# Editing a minibinder against a Terriglobia thioesterase family protein

The target was a thioesterase family protein from Terriglobia.

Target sequence: MTNHLVGTKGETQMLVTSEVAIDFLGGEDARVFGTPYLIGHLEMTARNSVKPLLGEGQDTVGTHVDVRHLAATPMGMSVTLRSEVVRVEDRRITFRVEAYDEKEQIAEGTHDRFIIDIARFTARVRAKLLN

Starting binder sequence: MLSDEEIRAVFSRMVALVRREYGLSYVVGFFFGKIPGRPPRLKVQAARQEDAPRVLLFNAPYEVVEIDDPDITPEEVEELLREALAEILRRLAR

The two are predicted to dock like this:
Amino acid sequence: MTNHLVGTKGETQMLVTSEVAIDFLGGEDARVFGTPYLIGHLEMTARNSVKPLLGEGQDTVGTHVDVRHLAATPMGMSVTLRSEVVRVEDRRITFRVEAYDEKEQIAEGTHDRFIIDIARFTARVRAKLLN
Amino acid sequence: MLSDEEIRAVFSRMVALVRREYGLSYVVGFFFGKIPGRPPRLKVQAARQEDAPRVLLFNAPYEVVEIDDPDITPEEVEELLREALAEILRRLAR
């Protein structure tokens, strides 16, 4: 059943706001889209694209990120984040990901997510805290 | 059935609307997901700017827009997205 996921796409458009823009370079002209937020929104674009296709009580968790942030995007500009499932191996889903701002491509790479049973995953995580 | 390009064009208009109406007060995202040969699923998500770190964890309020009509136009999708956005923003104002 999971092999039918290949070719599934996700896409998000959003604005670069102050909370996702870096501020450590000084000056308002240096307020650009932060790499951690770019990666986070690429990851969630991918997760959102496959979640509805999973069974009851299932979700995915990220296991690998290989993303290059190719260009800076100023605060106030919009970005487009794209994902596509390119491979499924058992419970591992591999996505190709890319991002664009209004002028150019700003990111490319791959992302892996692993299909989990939420209850089992949660129990395993909780056990780590109790031991 | 709407093409990816038509959906992107609608999203671009929605982002422009958000910028014009609210500036940068909200982190707003317009998402679509598509299985080959199936109707797209659309989602609108928003949070107040000051809550943005929580949005990275995808805990922000959202609305799903289901496309039941295969002949829906880009203009009709835009109307649905405007309604969904308005609903989310009303909840955030509370």
């Amino acid at each position: 059943m999971t092999n039918h996921l290949v070719g599934t796409k996700g896409e998000t458009q959003m604005l670069v706001t102050s909370e996702v823009a870096i501020d450590f370079l000084g000056g308002e002209d240096a307020r650009v889209f932060g790499t951690p937020y770019l990666i986070g929104h690429l990851e969630m674009t991918a997760r959102n694209s496959v979640k509805p296709l999973l069974g009851e009580g299932q979700d995915t968790v990220g296991t690998h990120v290989d993303v290059r942030h190719l260009a800076a995007t100023p605060m106030g500009m919009s970005v487009t984040l794209r994902s596509e499932v390119v491979r499924v191996e058992d419970r591992r889903i591999t996505f190709r990901v890319e991002a664009y701002d209004e002028k150019e491509q700003i990111a490319e790479g791959t992302h892996d997510r692993f299909i989990i049973d939420i209850a089992r995953f949660t129990a395993r995580v909780r056990a780590k805290l109790l031991n | 059935m709407l093409s990816d390009e038509e959906i992107r064009a609608v999203f671009s208009r929605m982002v422009a609307l958000v910028r014009r109406e609210y500036g940068l007060s909200y982190v707003v995202g317009f998402f679509f997901g598509k299985i080959p040969g199936r109707p797209p699923r659309l989602k609108v998500q928003a949070a107040r700017q000051e809550d943005a770190p929580r949005v990275l964890l995808f805990n922000a309020p959202y609305e799903v827009v289901e496309i039941d009509d295969p002949d829906i136009t880009p203009e009709e999708v835009e109307e649905l997205l405007r309604e969904a956005l308005a609903e989310i923003l009303r909840r955030l104002a509370r």

All structures and binding effects described here were predicted by computer, not measured in a lab.

## Valine 15 to tyrosine and leucine 56 to tyrosine

The first trial put tyrosines on two binder helices, replacing Val15, which lay against the target's Gln13 and Leu15, and Leu56, which touched the target's Tyr37 and His41. The predicted outcome was a loss of binding, so the starting design remained the current lead. The variant could not be placed reliably on the target, perhaps because one or both rings were too bulky.

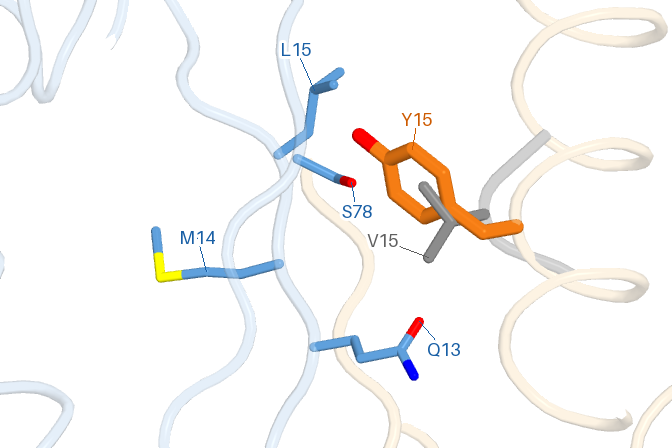
Valine 15 to tyrosine, with the old side chain in gray, the new one in orange, and target Gln13, Met14, Leu15 and Ser78 in blue. The close-ups each come from a single predicted structure, whose polar contacts are dashed; a bond that most other predictions lack is treated as absent in the text.

## Serine 12 to glycine

Ser12, on the binder's first helix, only grazed the target's Gln13. Honestly, the glycine mutant looked like a wash in the predictions, and it was not kept. Glycine grazed the same residue, while binder Arg19 gained a hydrogen bond to the backbone of target Gly76. The serine hydroxyl apparently contributed little.

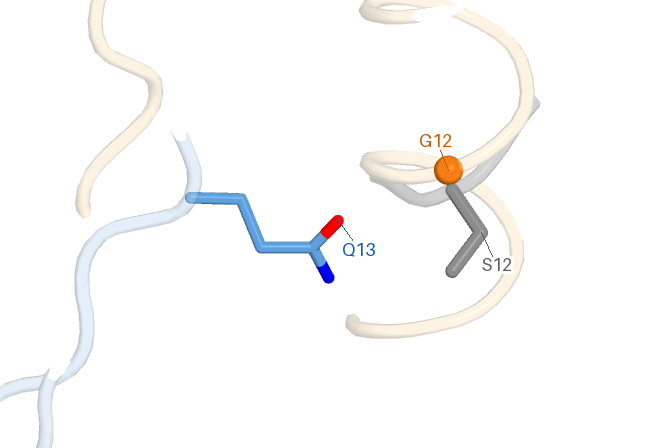
Serine 12 to glycine, beside target Gln13.

## Phenylalanine 11 to tryptophan

On the same helix, Phe11 rested against the target's Gln13. Changing it to tryptophan compromised predicted affinity. No dependable model of the complex emerged, though the larger double ring may have been hard to accommodate.

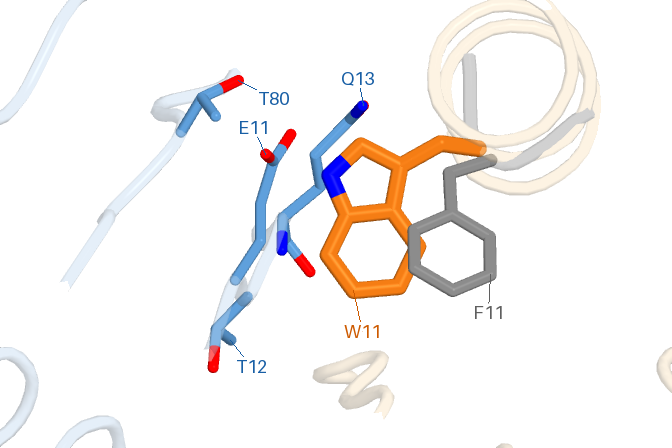
Phenylalanine 11 to tryptophan, overlaid on the earlier pose near target Glu11, Thr12, Gln13 and Thr80.

## Arginine 19 to asparagine and phenylalanine 30 to leucine

The binder's Arg19 reached from the first helix to target Leu15, and Phe30, on its first strand, shared a backbone hydrogen bond with target Gln13. The computed outcome of replacing both was a loss of binding. The variant's position was uncertain, so its contacts could not show which edit mattered.

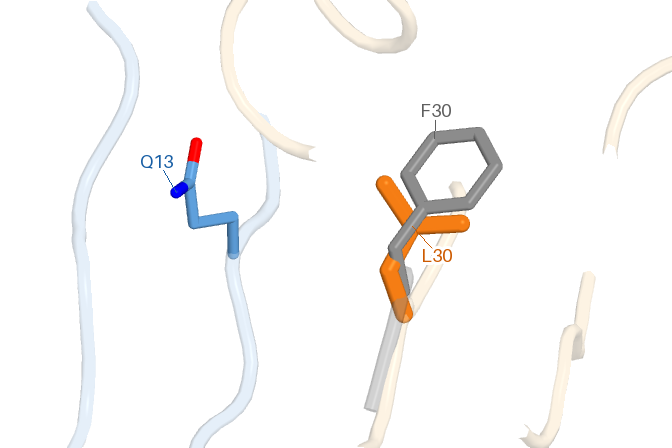
Phenylalanine 30 to leucine, overlaid on the earlier pose beside target Gln13.

## Valine 15 to tyrosine

This trial changed only binder Val15, the neighbor of target Gln13 and Leu15. The tyrosine mutant looked like a step backward in predicted binding, with no trustworthy bound arrangement. This edit was therefore enough to do harm alone, probably because a spot suited to compact valine had no room for an aromatic ring.

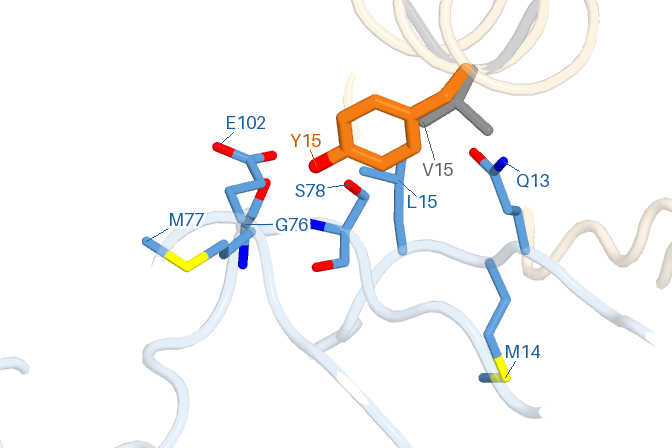
Valine 15 to tyrosine, overlaid on the earlier pose among target residues including Gln13, Met14 and Leu15.

## Aspartate 4 to asparagine

Asp4, early in the binder's first helix, formed a salt bridge with target Lys9. The asparagine mutation compromised modelled affinity and left the binder's placement unclear. Asparagine is about the same size but neutral, so the lost attraction to lysine was a plausible cause.

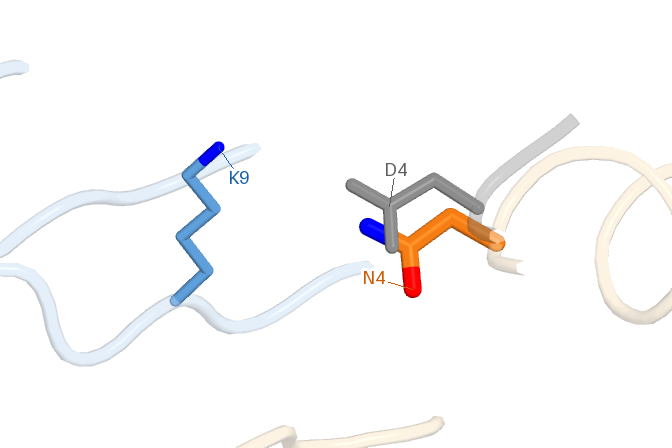
Aspartate 4 to asparagine, beside target Lys9.

## Aspartate 4 to arginine and arginine 8 to tyrosine

Here binder Asp4 changed together with Arg8, one helical turn away, which formed a salt bridge with target Glu11 but also sat near the like-charged target Arg82. The predicted outcome was weaker binding, without a reliable structure. The pair probably sacrificed both salt bridges and may have set a positive charge against target Lys9.

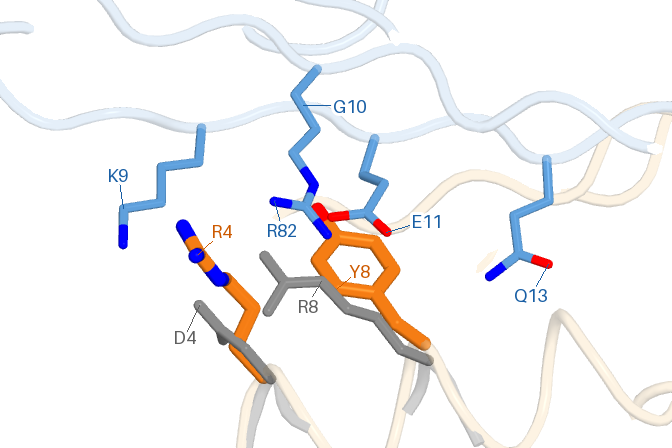
Aspartate 4 to arginine and arginine 8 to tyrosine, overlaid on the earlier pose near target Lys9, Glu11 and Arg82.

## Leucine 24 to phenylalanine and glutamine 49 to aspartate

Both edits fell in binder loops. Leu24 touched the target's Leu15, Thr17 and Gly76, while Gln49 lay against the target's Ser18 and Glu19 and hydrogen bonded to that serine. The double mutant looked like an improvement in the predictions and became the current lead.

Phe24 kept leucine's contacts and also reached target Met75. Asp49 hydrogen bonded to target Thr17 and the backbone of target Glu19, despite sharing that glutamate's negative charge. Elsewhere, binder Ser12 and Arg19 gained hydrogen bonds to target Gln13 and Gly76 respectively, and binder Leu56 eased away from target His41. Broader nonpolar coverage, new polar bonds or both could have explained the gain.

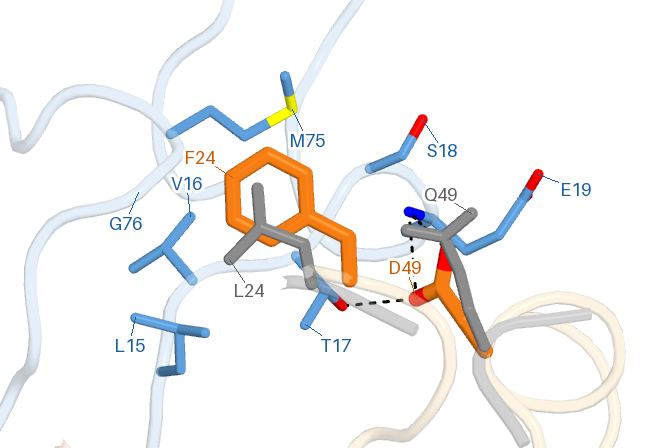
Leucine 24 to phenylalanine and glutamine 49 to aspartate, with target Leu15 through Glu19, Met75 and Gly76.

## Glycine 29 to valine

Gly29, on the binder's first strand, made only faint contact with target Thr12, Gln13 and Met14. The valine mutation boosted predicted affinity and was carried forward.

Val29 settled against target Thr12, although binder Ser12 lost its new hydrogen bond and binder Phe58 lost contact with target Arg47. Valine likely filled space that glycine had left empty. Its branched side chain also favors strands, so it may have steadied the segment that paired with the target's backbone.

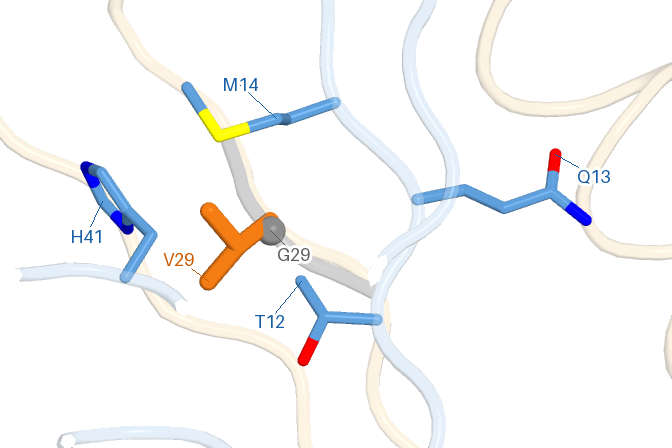
Glycine 29 to valine, with target Thr12, Gln13, Met14 and His41.

## Arginine 8 to leucine and lysine 43 to arginine

Binder Arg8 still formed its salt bridge with target Glu11. Lys43, on the binder's second strand, hydrogen bonded to target Asn48 near the positive target Arg47. The modelled outcome of the two edits was a loss of binding.

Leu8 touched the glutamate but could not pair with its charge, and binder Asp4 now sat unfavorably near that same glutamate. Arg43 reproduced lysine's contacts. The missing salt bridge was the likelier cause, though neither edit was tried alone.

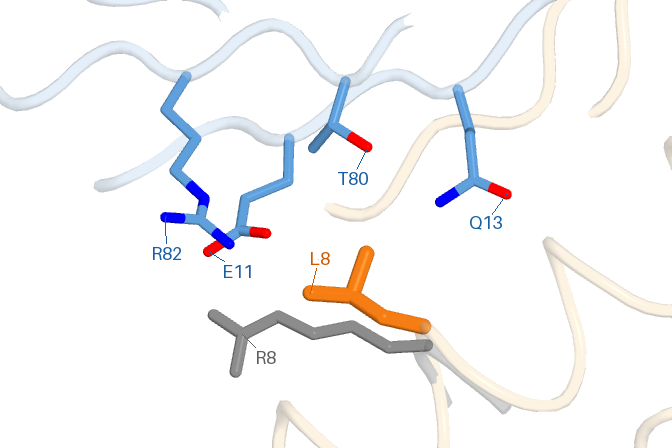
Arginine 8 to leucine, with target Glu11, Gln13, Thr80 and Arg82.

## Lysine 34 to arginine

Lys34, on the binder's first strand, bonded backbone to backbone with target Lys9. Honestly, the arginine mutant looked like a wash for predicted binding, and the current lead stood. The hydrogen bond survived, as expected for one that did not involve the side chain.

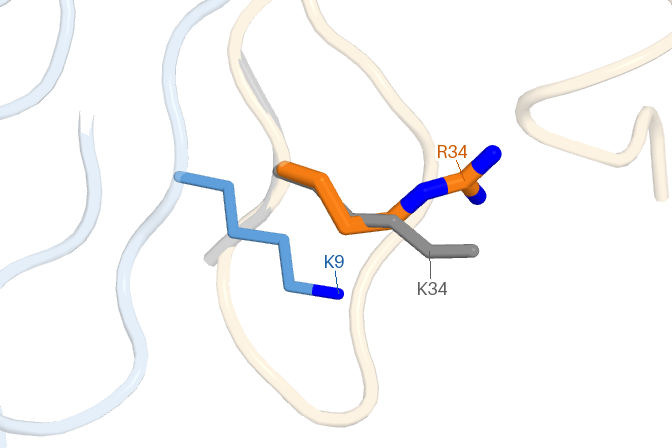
Lysine 34 to arginine, beside target Lys9.

## Leucine 56 to isoleucine

By now Leu56, on the binder's second helix, only brushed target Tyr37, His41 and Met44. The isoleucine mutation boosted computed affinity and joined the current lead.

Ile56 nestled against target Tyr37, Gly40 and His41. Binder Val55 picked up target His41 and Met44, and binder Phe58 regained target Arg47, while binder Leu57 lost its contact with the histidine. Isoleucine matches leucine in size but branches nearer the backbone, so its shape probably fitted this target helix better.

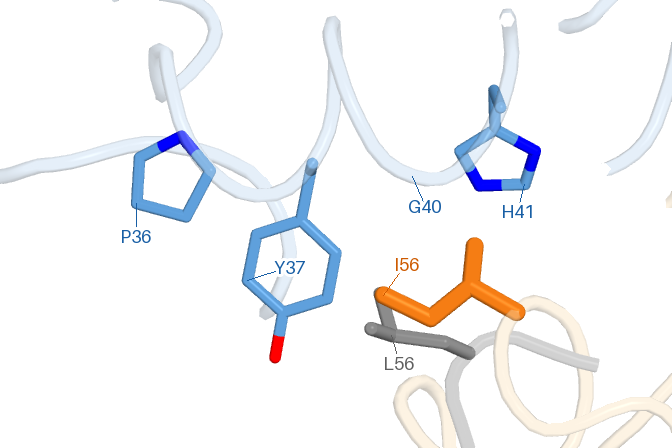
Leucine 56 to isoleucine, with target Pro36, Tyr37, Gly40 and His41.

## Arginine 19 to asparagine and proline 36 to threonine

Binder Arg19 lay across target Leu15 and Gly76 and hydrogen bonded to the glycine's backbone. Pro36, in a binder loop, touched target Gly7. The predicted outcome of changing both was a large loss of binding, and the complex could not be modelled with confidence.

Asparagine may have been too short to stand in for arginine, which would fit the earlier trial containing that edit. It was never tried alone, however, and removing proline could also have loosened the loop.

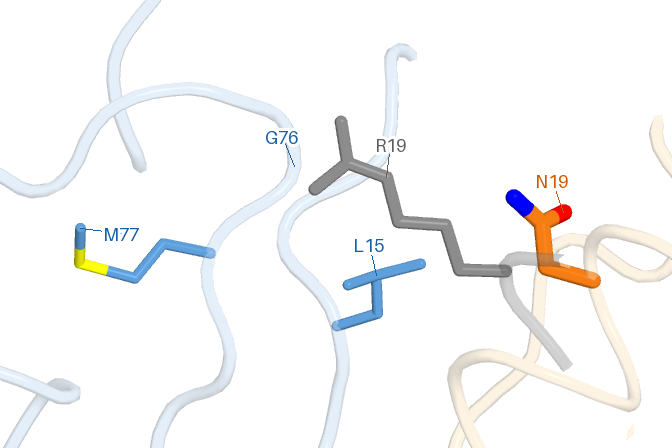
Arginine 19 to asparagine, with target Leu15, Gly76 and Met77.

## Phenylalanine 32 to isoleucine and arginine 38 to glutamine

Phe32, on the binder's first strand, leaned on target Glu11 and shared a backbone hydrogen bond with it. The binder's loop residue Arg38 skimmed target Leu53. This mutant looked like a step backward in the predictions. Both new residues kept the same contacts, leaving the loss unexplained.

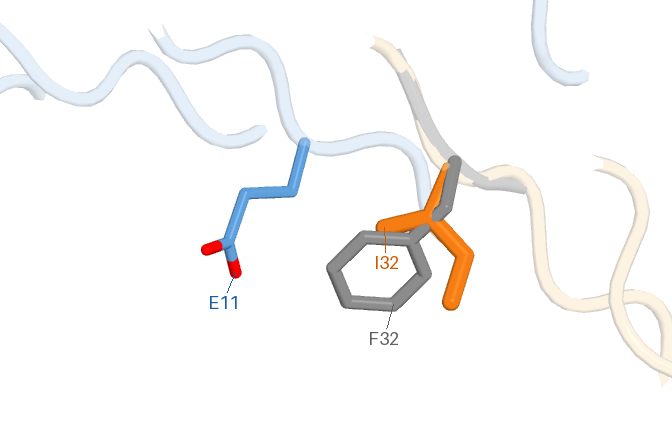
Phenylalanine 32 to isoleucine, beside target Glu11.

## Glycine 33 to alanine and phenylalanine 58 to glycine

Gly33, on the binder's first strand, hardly met target Lys9 and Gly10, while Phe58, in a binder loop, rested on target Met44 and Arg47. Together the mutations boosted predicted affinity, and both were kept.

Ala33 added a light touch on target Ser49, and Gly58 gave up most of the ring's contacts. Binder Ala52 gained target Tyr37, while binder Val55 lost target Met44. These contacts did not clearly explain the gain. Alanine may have stiffened the strand, or glycine may have let the second helix resettle.

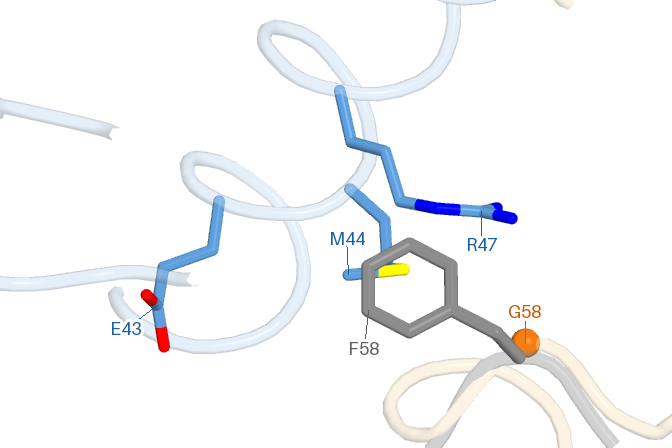
Phenylalanine 58 to glycine, with target Glu43, Met44 and Arg47.

## Phenylalanine 11 to methionine

This trial returned to binder Phe11, which lay against target Gln13. The computed outcome of methionine was no real change in binding, so phenylalanine stayed. Met11 held the same contact, and binder Phe31 gained one with target Glu11. A flexible chain apparently fitted where bulkier tryptophan had not.

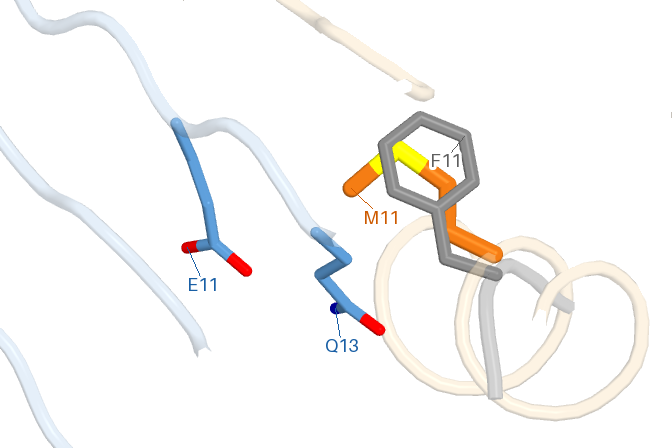
Phenylalanine 11 to methionine, with target Glu11 and Gln13.

## The final design

The best design carried leucine 24 to phenylalanine, glycine 29 to valine, glycine 33 to alanine, glutamine 49 to aspartate, leucine 56 to isoleucine and phenylalanine 58 to glycine. It fared far better than the start in the predictions, and its interface was modelled with confidence.

Final binder sequence: MLSDEEIRAVFSRMVALVRREYGFSYVVVFFFAKIPGRPPRLKVQAARDEDAPRVILGNAPYEVVEIDDPDITPEEVEELLREALAEILRRLAR

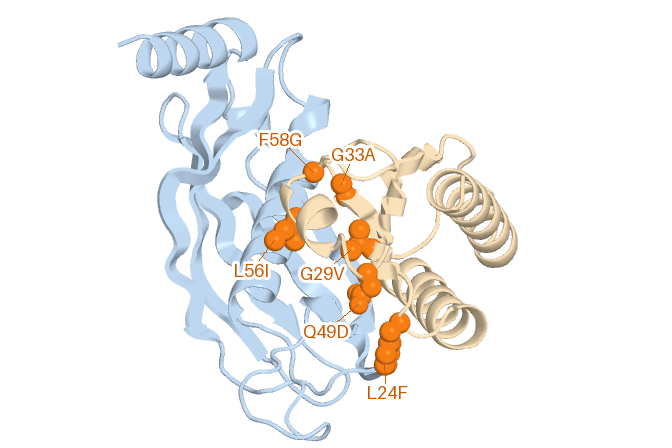
The final complex, with the target in pale blue, the binder in pale orange and the changed side chains as orange spheres.

## What this target wants from a binder

The predictions favored a binder strand whose residues 30, 32 and 34 paired with the backbone of target Gln13, Glu11 and Lys9. Along that strand, valine beat glycine at 29, Phe31 lay against target Thr45, Asn48 and Ser49, and either lysine or arginine served at 34.

On the binder's first helix, they favored arginine at 8 opposite target Glu11, phenylalanine or methionine at 11, compact valine at 15 and a long arginine at 19 reaching target Gly76. On the second helix, isoleucine at 56 suited the surface around target Tyr37 and His41. An aromatic ring at binder position 24 with a short hydrogen bond acceptor at 49 was favored as a pair, as was alanine at 33 with glycine at 58.

The predictions argued against oversized rings at binder positions 11 and 15, and against removing the charge at 4, although that salt bridge was absent from the final model. Replacing binder Arg8, Arg19, Phe30, Phe32 or Pro36 also looked risky, but that evidence came only from paired edits.